# Lecture Notes: A Helical Minibinder on a Lipocalin-like Domain

## The two chains and the site

The target is a lipocalin-like domain-containing protein from *Chryseobacterium*, and the binder is a 79-residue helical minibinder.

Target: MKKLLFTVFTVLSFIGCSNHDDENTQTTSNPVTTQYFHPPTWIQGKWQKDGTSLYKFTNDDFYTIAGSIETSYKSILQQGASLGATSSVPETISETVYEFTIKSGSTNAEYKFKKINSTKIEWVNYPYASTVGAFYLTKQ

Starting binder: DDEEDIIIIIIYQFIELASLLSPPAVVAAADERIKERSDSSSSSSRAVLKRIKTLISSGQYDKLDTLREKLVERRKRRQ

The predicted pose of the binder on its target:
């Protein structure tokens, strides 16, 4: 029992001081500034349908828009990663297609957009496109 | 008209946000969306939006999804 208490105290000391050792620590999940989203220039901006803002892209982020509230997926993924969740955003990027999947824990959200022109995109995998027709967004 | 399409997307958006945000944050976003739509919506659409907010506020996302499916089916018949 007394050796267990001593071992716990020693472990805490090493955790506090281990950052300057030469020994490899393979827990470098984001030391070189890996970013989740790389939206192409043509999709960057705020996108709306019939006066209702829905999505926003920046050079490094994707947002869902609800009125004045902008919900950052970068922030959600960073918070999940800090709590130990596996987070990633596999992307396919071209001059006319931006496709990505948001993976965080059990979340698996796929988005596909296609450039129509400089101010118009299609939300290609809009869930109800086969039922109600193609879904277009206009740049604000 | 396009009001049903927007309402369908609003429901889809909030079901997704509910998996990502705390309940108070989802309610706040719903409140903002409903304020945004209130001046441009018909009285029937405002009633649906109010019901969406009530379902979100009480955490009844199964009923919200059922409402969404009903609206999608109705929209399909109008094509």
């Amino acid at each position: 029992m007394k050796k267990l208490l001593f071992t716990v105290f020693t472990v805490l000391s090493f955790i506090g001081c281990s950052n300057h050792d030469d020994e490899n620590t393979q827990t470098t999940s984001n030391p070189v500034t890996t970013q989740y989203f790389h939206p192409p220039t043509w999709i960057q901006g705020k996108w709306q349908k019939d006066g209702t803002s829905l999505y926003k892209f920046t050079n490094d982020d994707f947002y869902t828009i609800a009125g004045s509230i902008e919900t950052s997926y970068k922030s959600i993924l960073q918070q999940g990663a800090s709590l130990g969740a596996t987070s990633s955003v596999p992307e396919t990027i071209s001059e006319t297609v931006y496709e990505f999947t948001i993976k965080s824990g059990s979340t698996n959200a796929e988005y596909k957009f296609k450039k129509i022109n400089s101010t118009k995109i299609e939300w290609v995998n809009y869930p109800y496109a086969s039922t109600v027709g193609a879904f277009y967004l206009t740049k604000q | 008209d396009d009001e049903e399409d927007i309402i369908i997307i609003i429901i889809y958006q909030f079901i997704e946000l509910a998996s990502l945000l705390s309940p108070p944050a989802v309610v706040a976003a719903a409140d903002e969306r409903i304020k945004e739509r209130s001046d441009s919506s018909s009285s029937s659409s405002r009633a649906v939006l109010k019901r969406i907010k009530t379902l979100i506020s009480s955490g009844q996302y199964d009923k919200l999804d059922t409402l969404r499916e009903k609206l999608v089916e109705r929209r399909k018949r109008r094509q």

All structures and binding changes here are computed predictions; none has been checked by experiment.

The site on the target is built mainly from strands, with loops and two short helical stretches at its edges. It offers many threonines, several aromatic residues (Tyr73, Tyr111, Trp123, Tyr126, Tyr128) and small residues such as Ala66 and Gly67. Charge is scarce: Lys49 and Asp50 sit side by side. The binder lays helix 1 along much of this surface, helix 2 near Ser53 and the Ala66–Ile69 stretch, and helix 4 near Tyr128, Thr131 and Val132.

Each mutant below carries one or more swaps and is compared with the best design so far.

## Helix 4 at Tyr128

The first mutant has a single swap, Arg68→Lys, in the binder's helix 4. It is predicted to boost binding, so Lys68 is carried forward. Arg68 hydrogen-bonds to the target's Tyr128 and packs against it, and Lys68 does the same. The binder's Glu69 also gains a hydrogen bond to Tyr128, which may contribute to the improvement.

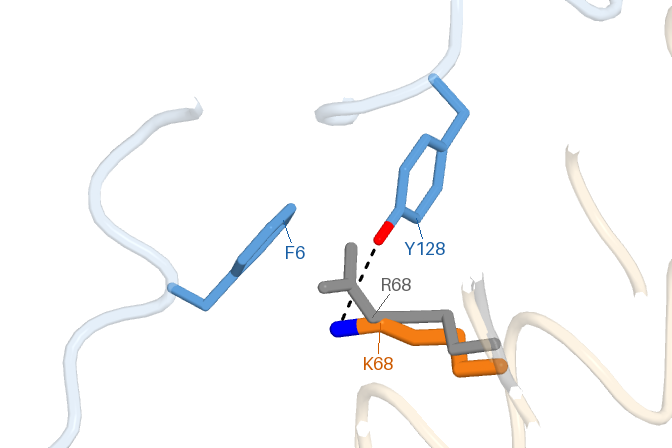
Close-up of Arg68→Lys near the target's Tyr128, with the old side chain in gray, the new one in orange and the target's residues in blue. In every panel, a dashed line is a polar contact in that particular model; the text follows the consensus of the predictions, so the two can differ.

## Helix 1 at Tyr73, helix 2 at Ser68

The next mutant combines Glu16→Asn and Leu20→Met in helix 1 with Ala28→Lys in helix 2. Predicted binding is sharply reduced, and the best design so far stands. In that design, Glu16 hydrogen-bonds to the target's Tyr73 and Tyr111, Leu20 packs on Tyr73 and Ile76, and Ala28 only grazes Ile69. The mutant has no reliably modelled position on the target, so its contacts cannot explain the drop or show which swap is responsible.

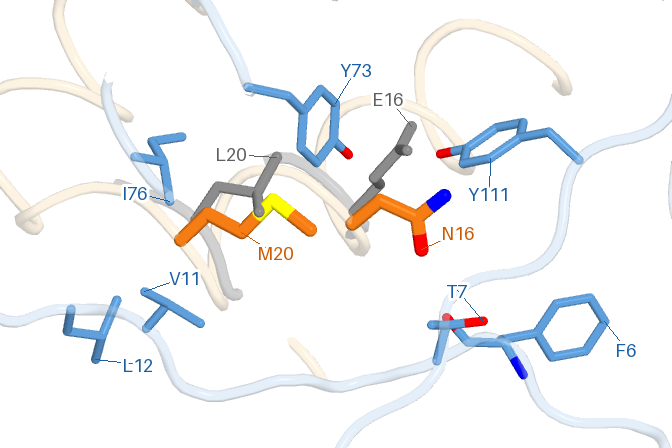
Close-up of Leu20→Met and Glu16→Asn near Tyr73, Ile76 and Tyr111, with the mutant laid onto the earlier design's pose.

Three swaps come together in the following mutant: Tyr12→His in helix 1, Glu32→Ser in helix 2 and Asp65→Glu in helix 4. Predicted affinity rises, and all three are kept. His12 still packs on the target's Trp123 and Pro127, as Tyr12 does. Ser32 keeps the hydrogen bonds to Ser68 and its backbone, keeps the packing on Ile69, and adds a hydrogen bond to the backbone of Ala66. Residue 65 has no lasting contact with the target. The extra bond from Ser32 may help, but the three swaps cannot be separated.

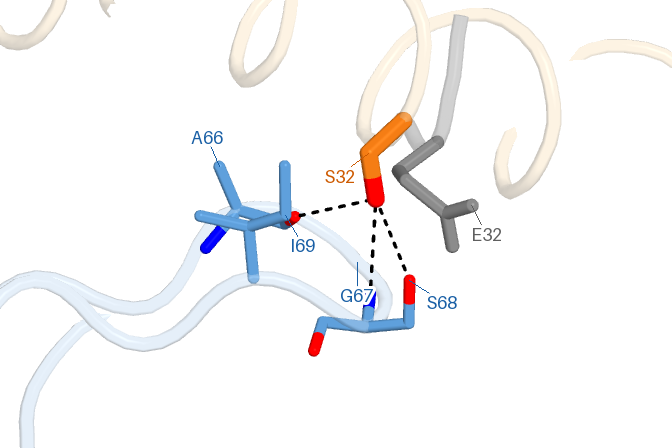
Close-up of Glu32→Ser near the target's Ala66, Gly67, Ser68 and Ile69.

Next come Ile6→Asp in helix 1, Ser32→Leu in helix 2 and Arg75→Trp in helix 4. This mutant is far inferior by the score and is set aside. Before the swaps, Ile6 packs on the target's Lys49 and Thr52, Ser32 holds its hydrogen bonds around Ser68, and Arg75 packs on Val132. The model gives no dependable placement afterward. Leucine cannot make serine's side-chain hydrogen bonds, which may be one part of the loss, though the trio hides each swap's share.

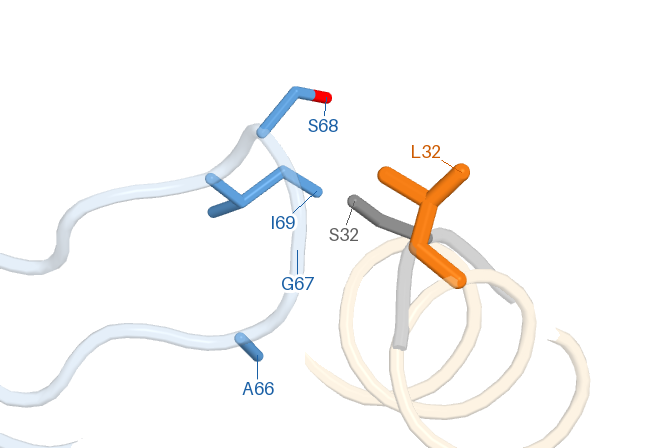
Close-up of Ser32→Leu near the target's Ala66, Gly67, Ser68 and Ile69.

## Helix 1 over Thr64 and Thr71

Here a lone swap, Leu17→Gln, falls in the middle of helix 1. It is predicted to diminish binding severely, and Leu17 stays. Leu17 packs on the target's Thr64 and Thr71; Gln17 gives up that packing for a hydrogen bond to Thr64. Because nothing else changes, the loss belongs to this swap. A likely reason is that one polar contact does not repay the lost greasy packing.

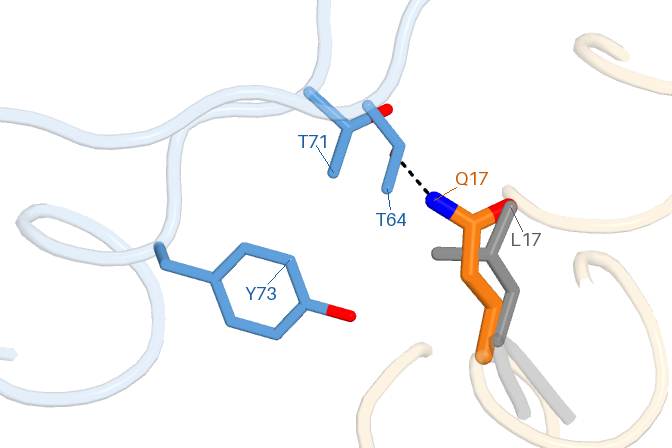
Close-up of Leu17→Gln near the target's Thr64, Thr71 and Tyr73.

Another mutant brings Phe14→Met and Leu20→Ile in helix 1 and Arg75→Lys in helix 4. Predicted binding is reduced, so none of the three is adopted. Phe14 packs on the target's Ala66, while Met14 hardly meets it. Ile20 keeps Tyr73 and Ile76 but loses Thr107. Lys75 still packs on Val132. The thinner packing from helix 1 may matter, but the swaps arrive together and cannot be ranked.

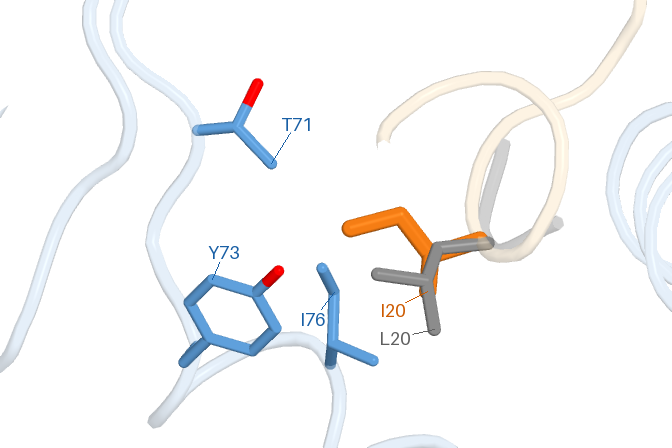
Close-up of Leu20→Ile near the target's Thr71, Tyr73 and Ile76, with the old binder laid onto the new pose.

## Helix 2 at Ser53 and Ile65

Arg33→Leu, in helix 2, is the only swap in this mutant. Predicted affinity falls, and Arg33 remains. Arg33 hydrogen-bonds to the backbone of the target's Ser53 and Ile65 and packs on Ala66. Leu33 packs on Ala66 and Gly67 but makes neither hydrogen bond. Losing those two polar contacts is a plausible cause, although several helix 1 contacts also shift.

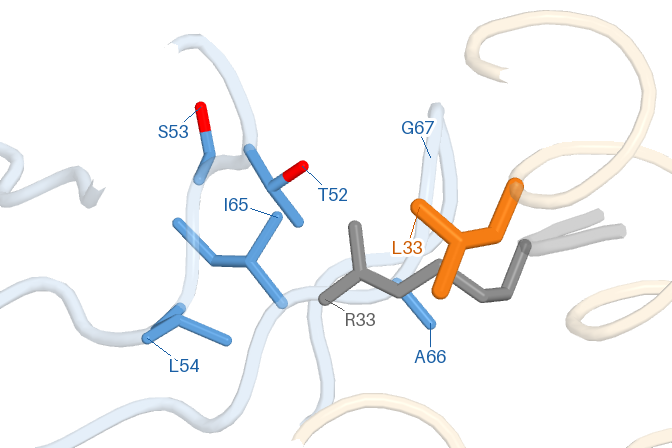
Close-up of Arg33→Leu near the target's Thr52, Ser53, Leu54, Ile65, Ala66 and Gly67.

In the next mutant, His12→Tyr and Gln13→Phe sit side by side in helix 1, with Ala28→Lys in helix 2. Predicted binding drops by a large margin, and the best design so far is unchanged. There, His12 packs on the target's Trp123 and Pro127, and Gln13 packs on Thr64 and hydrogen-bonds to the backbone of Leu54. Phenylalanine has no side-chain group to make that bond, which may hurt. The mutant's own pose is too uncertain to read, and no single swap can be blamed.

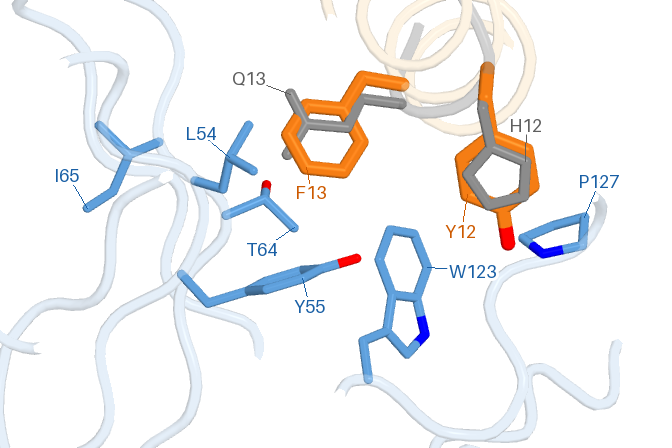
Close-up of Gln13→Phe and His12→Tyr near the target's Leu54, Tyr55, Thr64, Ile65, Trp123 and Pro127.

## The end of helix 1, from Tyr73 to Ala109

Two neighbors near the end of helix 1 change together: Ser19→Arg and Leu20→Phe. The mutant is superior by the score, and both swaps are carried forward. Ser19 scarcely meets the target's Thr107, whereas Arg19 packs on it and hydrogen-bonds to the backbone of Asn108. Leu20 packs on Tyr73, Ile76 and Thr107; Phe20 keeps these and adds Ile102, Ser104 and Ala109. Glu16 loses its contacts with Tyr73 and Tyr111. The broader packing of the larger ring probably outweighs that cost, though Arg19 may share the credit.

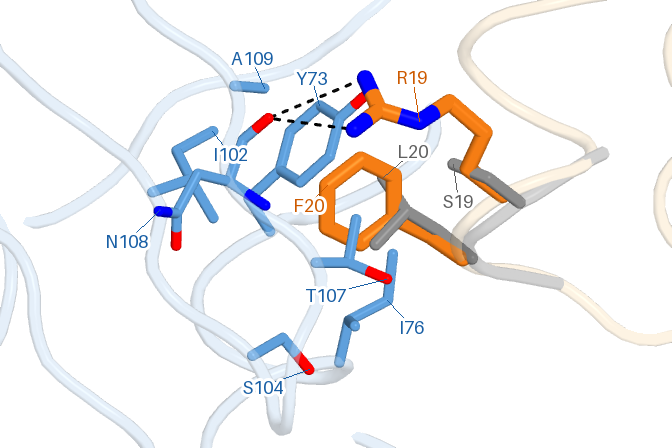
Close-up of Leu20→Phe and Ser19→Arg near the target's Tyr73, Ile76, Ile102, Ser104, Thr107, Asn108 and Ala109.

Arg33→Leu returns on this new background, now paired with Ile6→Met in helix 1. Predicted binding is essentially unchanged, and neither swap is kept. Met6 packs on the target's Lys49 and Thr52 just as Ile6 does. Leu33 again loses the hydrogen bonds to the backbone of Ser53 and Ile65 while still packing on Ala66. Gln13 trades its contacts with Leu54 and Thr64 for packing and a hydrogen bond at Tyr55, which may offset part of the loss.

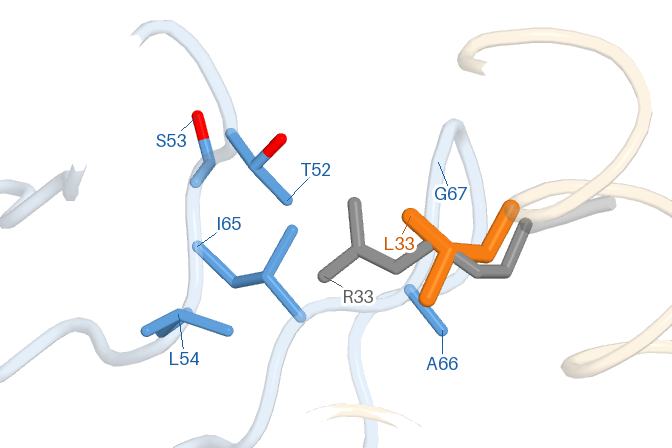
Close-up of Arg33→Leu near the target's Thr52, Ser53, Leu54, Ile65, Ala66 and Gly67.

Position 20 then changes alone, Phe20→Glu. This is predicted to diminish binding by a wide margin, and Phe20 stays. Of the six target residues under Phe20, Glu20 still packs on only Tyr73. Arg19 also loses Thr107 and the backbone of Asn108. A charged side chain is probably a poor substitute for an aromatic ring in this largely uncharged patch.

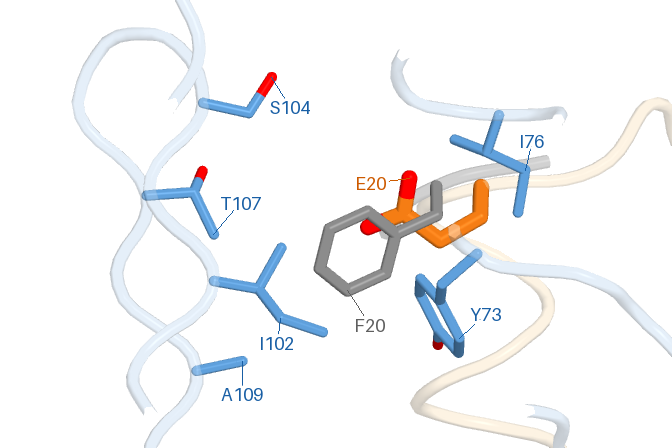
Close-up of Phe20→Glu near the target's Tyr73, Ile76, Ile102, Ser104, Thr107 and Ala109.

## Gly67 and Asp50

Glu36→Leu is a single swap in helix 2. Predicted binding is greatly reduced, and Glu36 is retained. Glu36 packs on the target's Gly67, while Leu36 only brushes Ala66 and Gly67. Elsewhere, Phe14 loses Ala66, Leu17 loses Thr64 and Leu21 loses Thr71. That wider loss of packing may explain the size of the drop better than the one contact at Gly67.

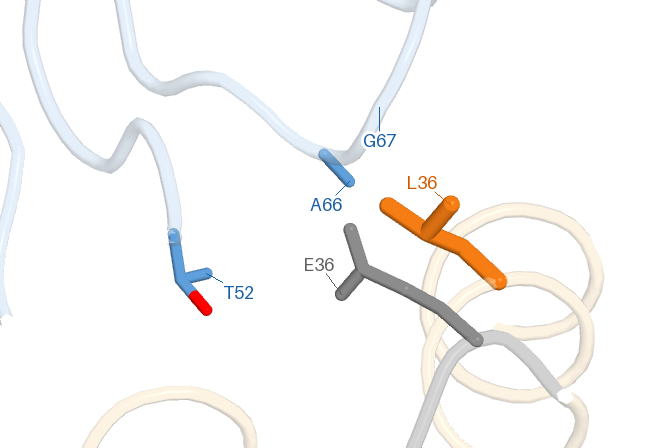
Close-up of Glu36→Leu near the target's Thr52, Ala66 and Gly67.

Helix 1 takes three swaps at once in the next mutant: Asp2→Gln, Ile6→Glu and Arg19→Val. Predicted affinity falls, and all three are dropped. Asp2 lies close to the target's Asp50, a like charge, and Gln2 removes that clash but barely meets Asp50. Glu6 gives up the packing on Lys49 and Thr52 and brings a new negative charge near Asp50. Val19 keeps Thr107 but loses the hydrogen bond to the backbone of Asn108. Repulsion at Asp50 is one possible cause among several.

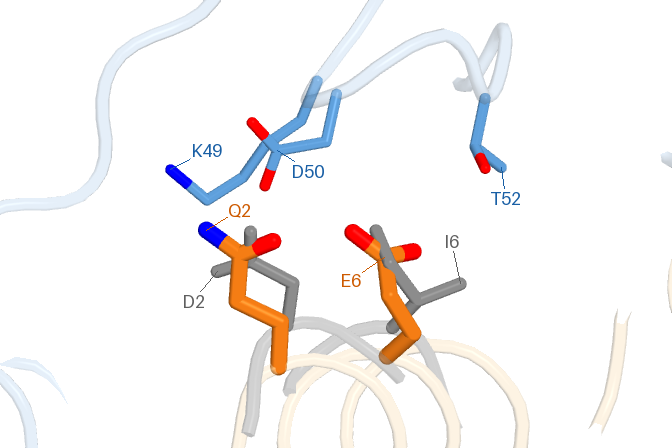
Close-up of Ile6→Glu and Asp2→Gln near the target's Lys49, Asp50 and Thr52.

## Ile69, Thr131 and Tyr126

Ala28→Arg in helix 2 and Lys76→Arg in helix 4 form the next pair. The predicted effect is close to nil, and neither is adopted. Arg28 touches the target's Ile69 as lightly as Ala28 does, and Arg76 packs on Thr131 like Lys76. Both side chains at position 76 are long and positively charged, which fits the flat result.

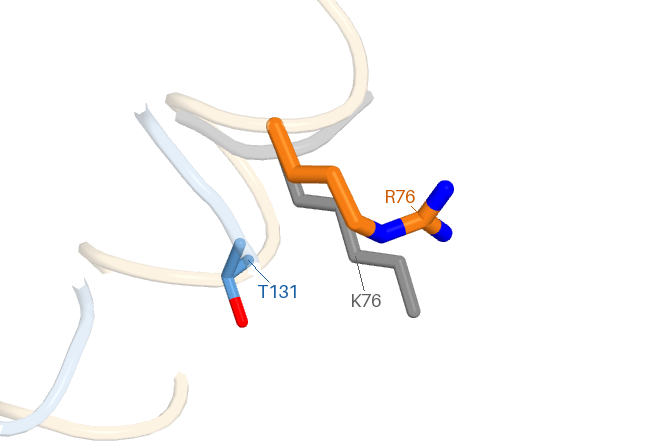
Close-up of Lys76→Arg near the target's Thr131.

Ala29→Arg, also in helix 2, stands alone. Predicted binding stays about level, and Ala29 is kept. Ala29 only skims the target's Ala66 and Ile69, while Arg29 packs on both and hydrogen-bonds to Thr71. The contacts alone do not explain why these additions bring no predicted gain.

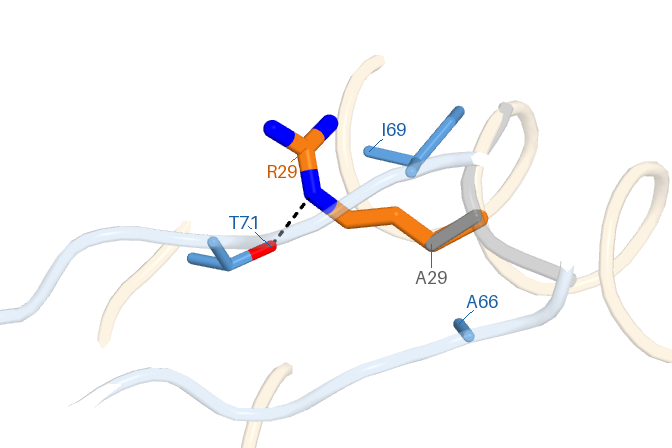
Close-up of Ala29→Arg near the target's Ala66, Ile69 and Thr71.

A further mutant joins Ile9→Tyr in helix 1, Lys76→Arg in helix 4 and Gln79→Asn at the chain's end. It scores about even with the best design so far, which is retained. Tyr9 keeps the packing of Ile9 on the target's Leu54, Tyr126 and Phe135 and adds Trp123. Arg76 now barely reaches Thr131, and Asn79 hydrogen-bonds to the backbone of Thr131 instead of Val132. Ile6 loses Thr52 and Gln13 loses the backbone of Leu54, so gains and losses may roughly cancel.

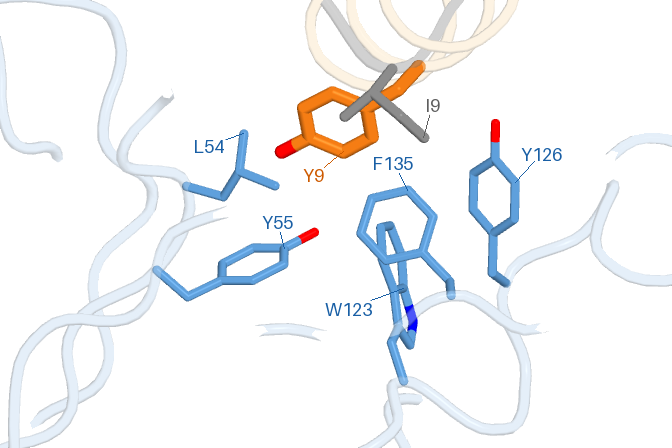
Close-up of Ile9→Tyr near the target's Leu54, Tyr55, Trp123, Tyr126 and Phe135.

## The whole interface

The overall best is the mutant that brought in Arg19 and Phe20, on top of Lys68, His12, Ser32 and Glu65. Its predicted binding is far better than the starting design's.

Final binder: DDEEDIIIIIIHQFIELARFLSPPAVVAAADSRIKERSDSSSSSSRAVLKRIKTLISSGQYDKLETLKEKLVERRKRRQ

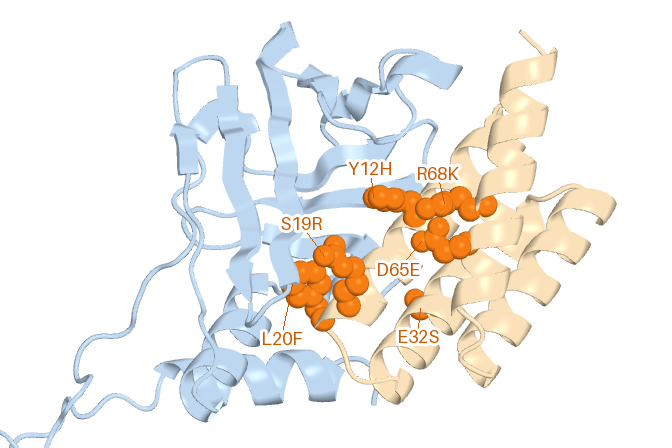
The whole final complex, with the target in pale blue, the binder in pale orange and the side chains that differ from the start as orange spheres.

## What this target wants from a binder

The predictions favor a greasy ridge along helix 1. Position 17 wants leucine over Thr64 and Thr71; glutamine alone costs a great deal. Position 20 favors a large aromatic ring across Tyr73, Ile76 and Thr107, and glutamate there is strongly disfavored. Position 9 accepts isoleucine or, in a mixed mutant, tyrosine. Position 6 suits a greasy side chain; acids there appear only in losing combinations, but avoiding more negative charge near Asp50 is sensible.

Polar side chains matter around that ridge. Arg33 reaches the backbone of Ser53 and Ile65, and replacing it with leucine is unfavorable alone, though roughly neutral beside Met6 on the later background. Glu36 is clearly preferred to leucine. Ser32 suits the Ala66–Ser68 stretch, and Arg19 suits Thr107 and Asn108, but both arrived with other swaps, so their own shares remain open.

At Tyr128, lysine at position 68 is predicted to beat arginine. Positions 29 and 76 look tolerant, and new contacts there promise little. The broad lesson is to protect the packing of helix 1 first, keep the polar groups that reach the target's backbone, and not assume that an added contact means a predicted gain.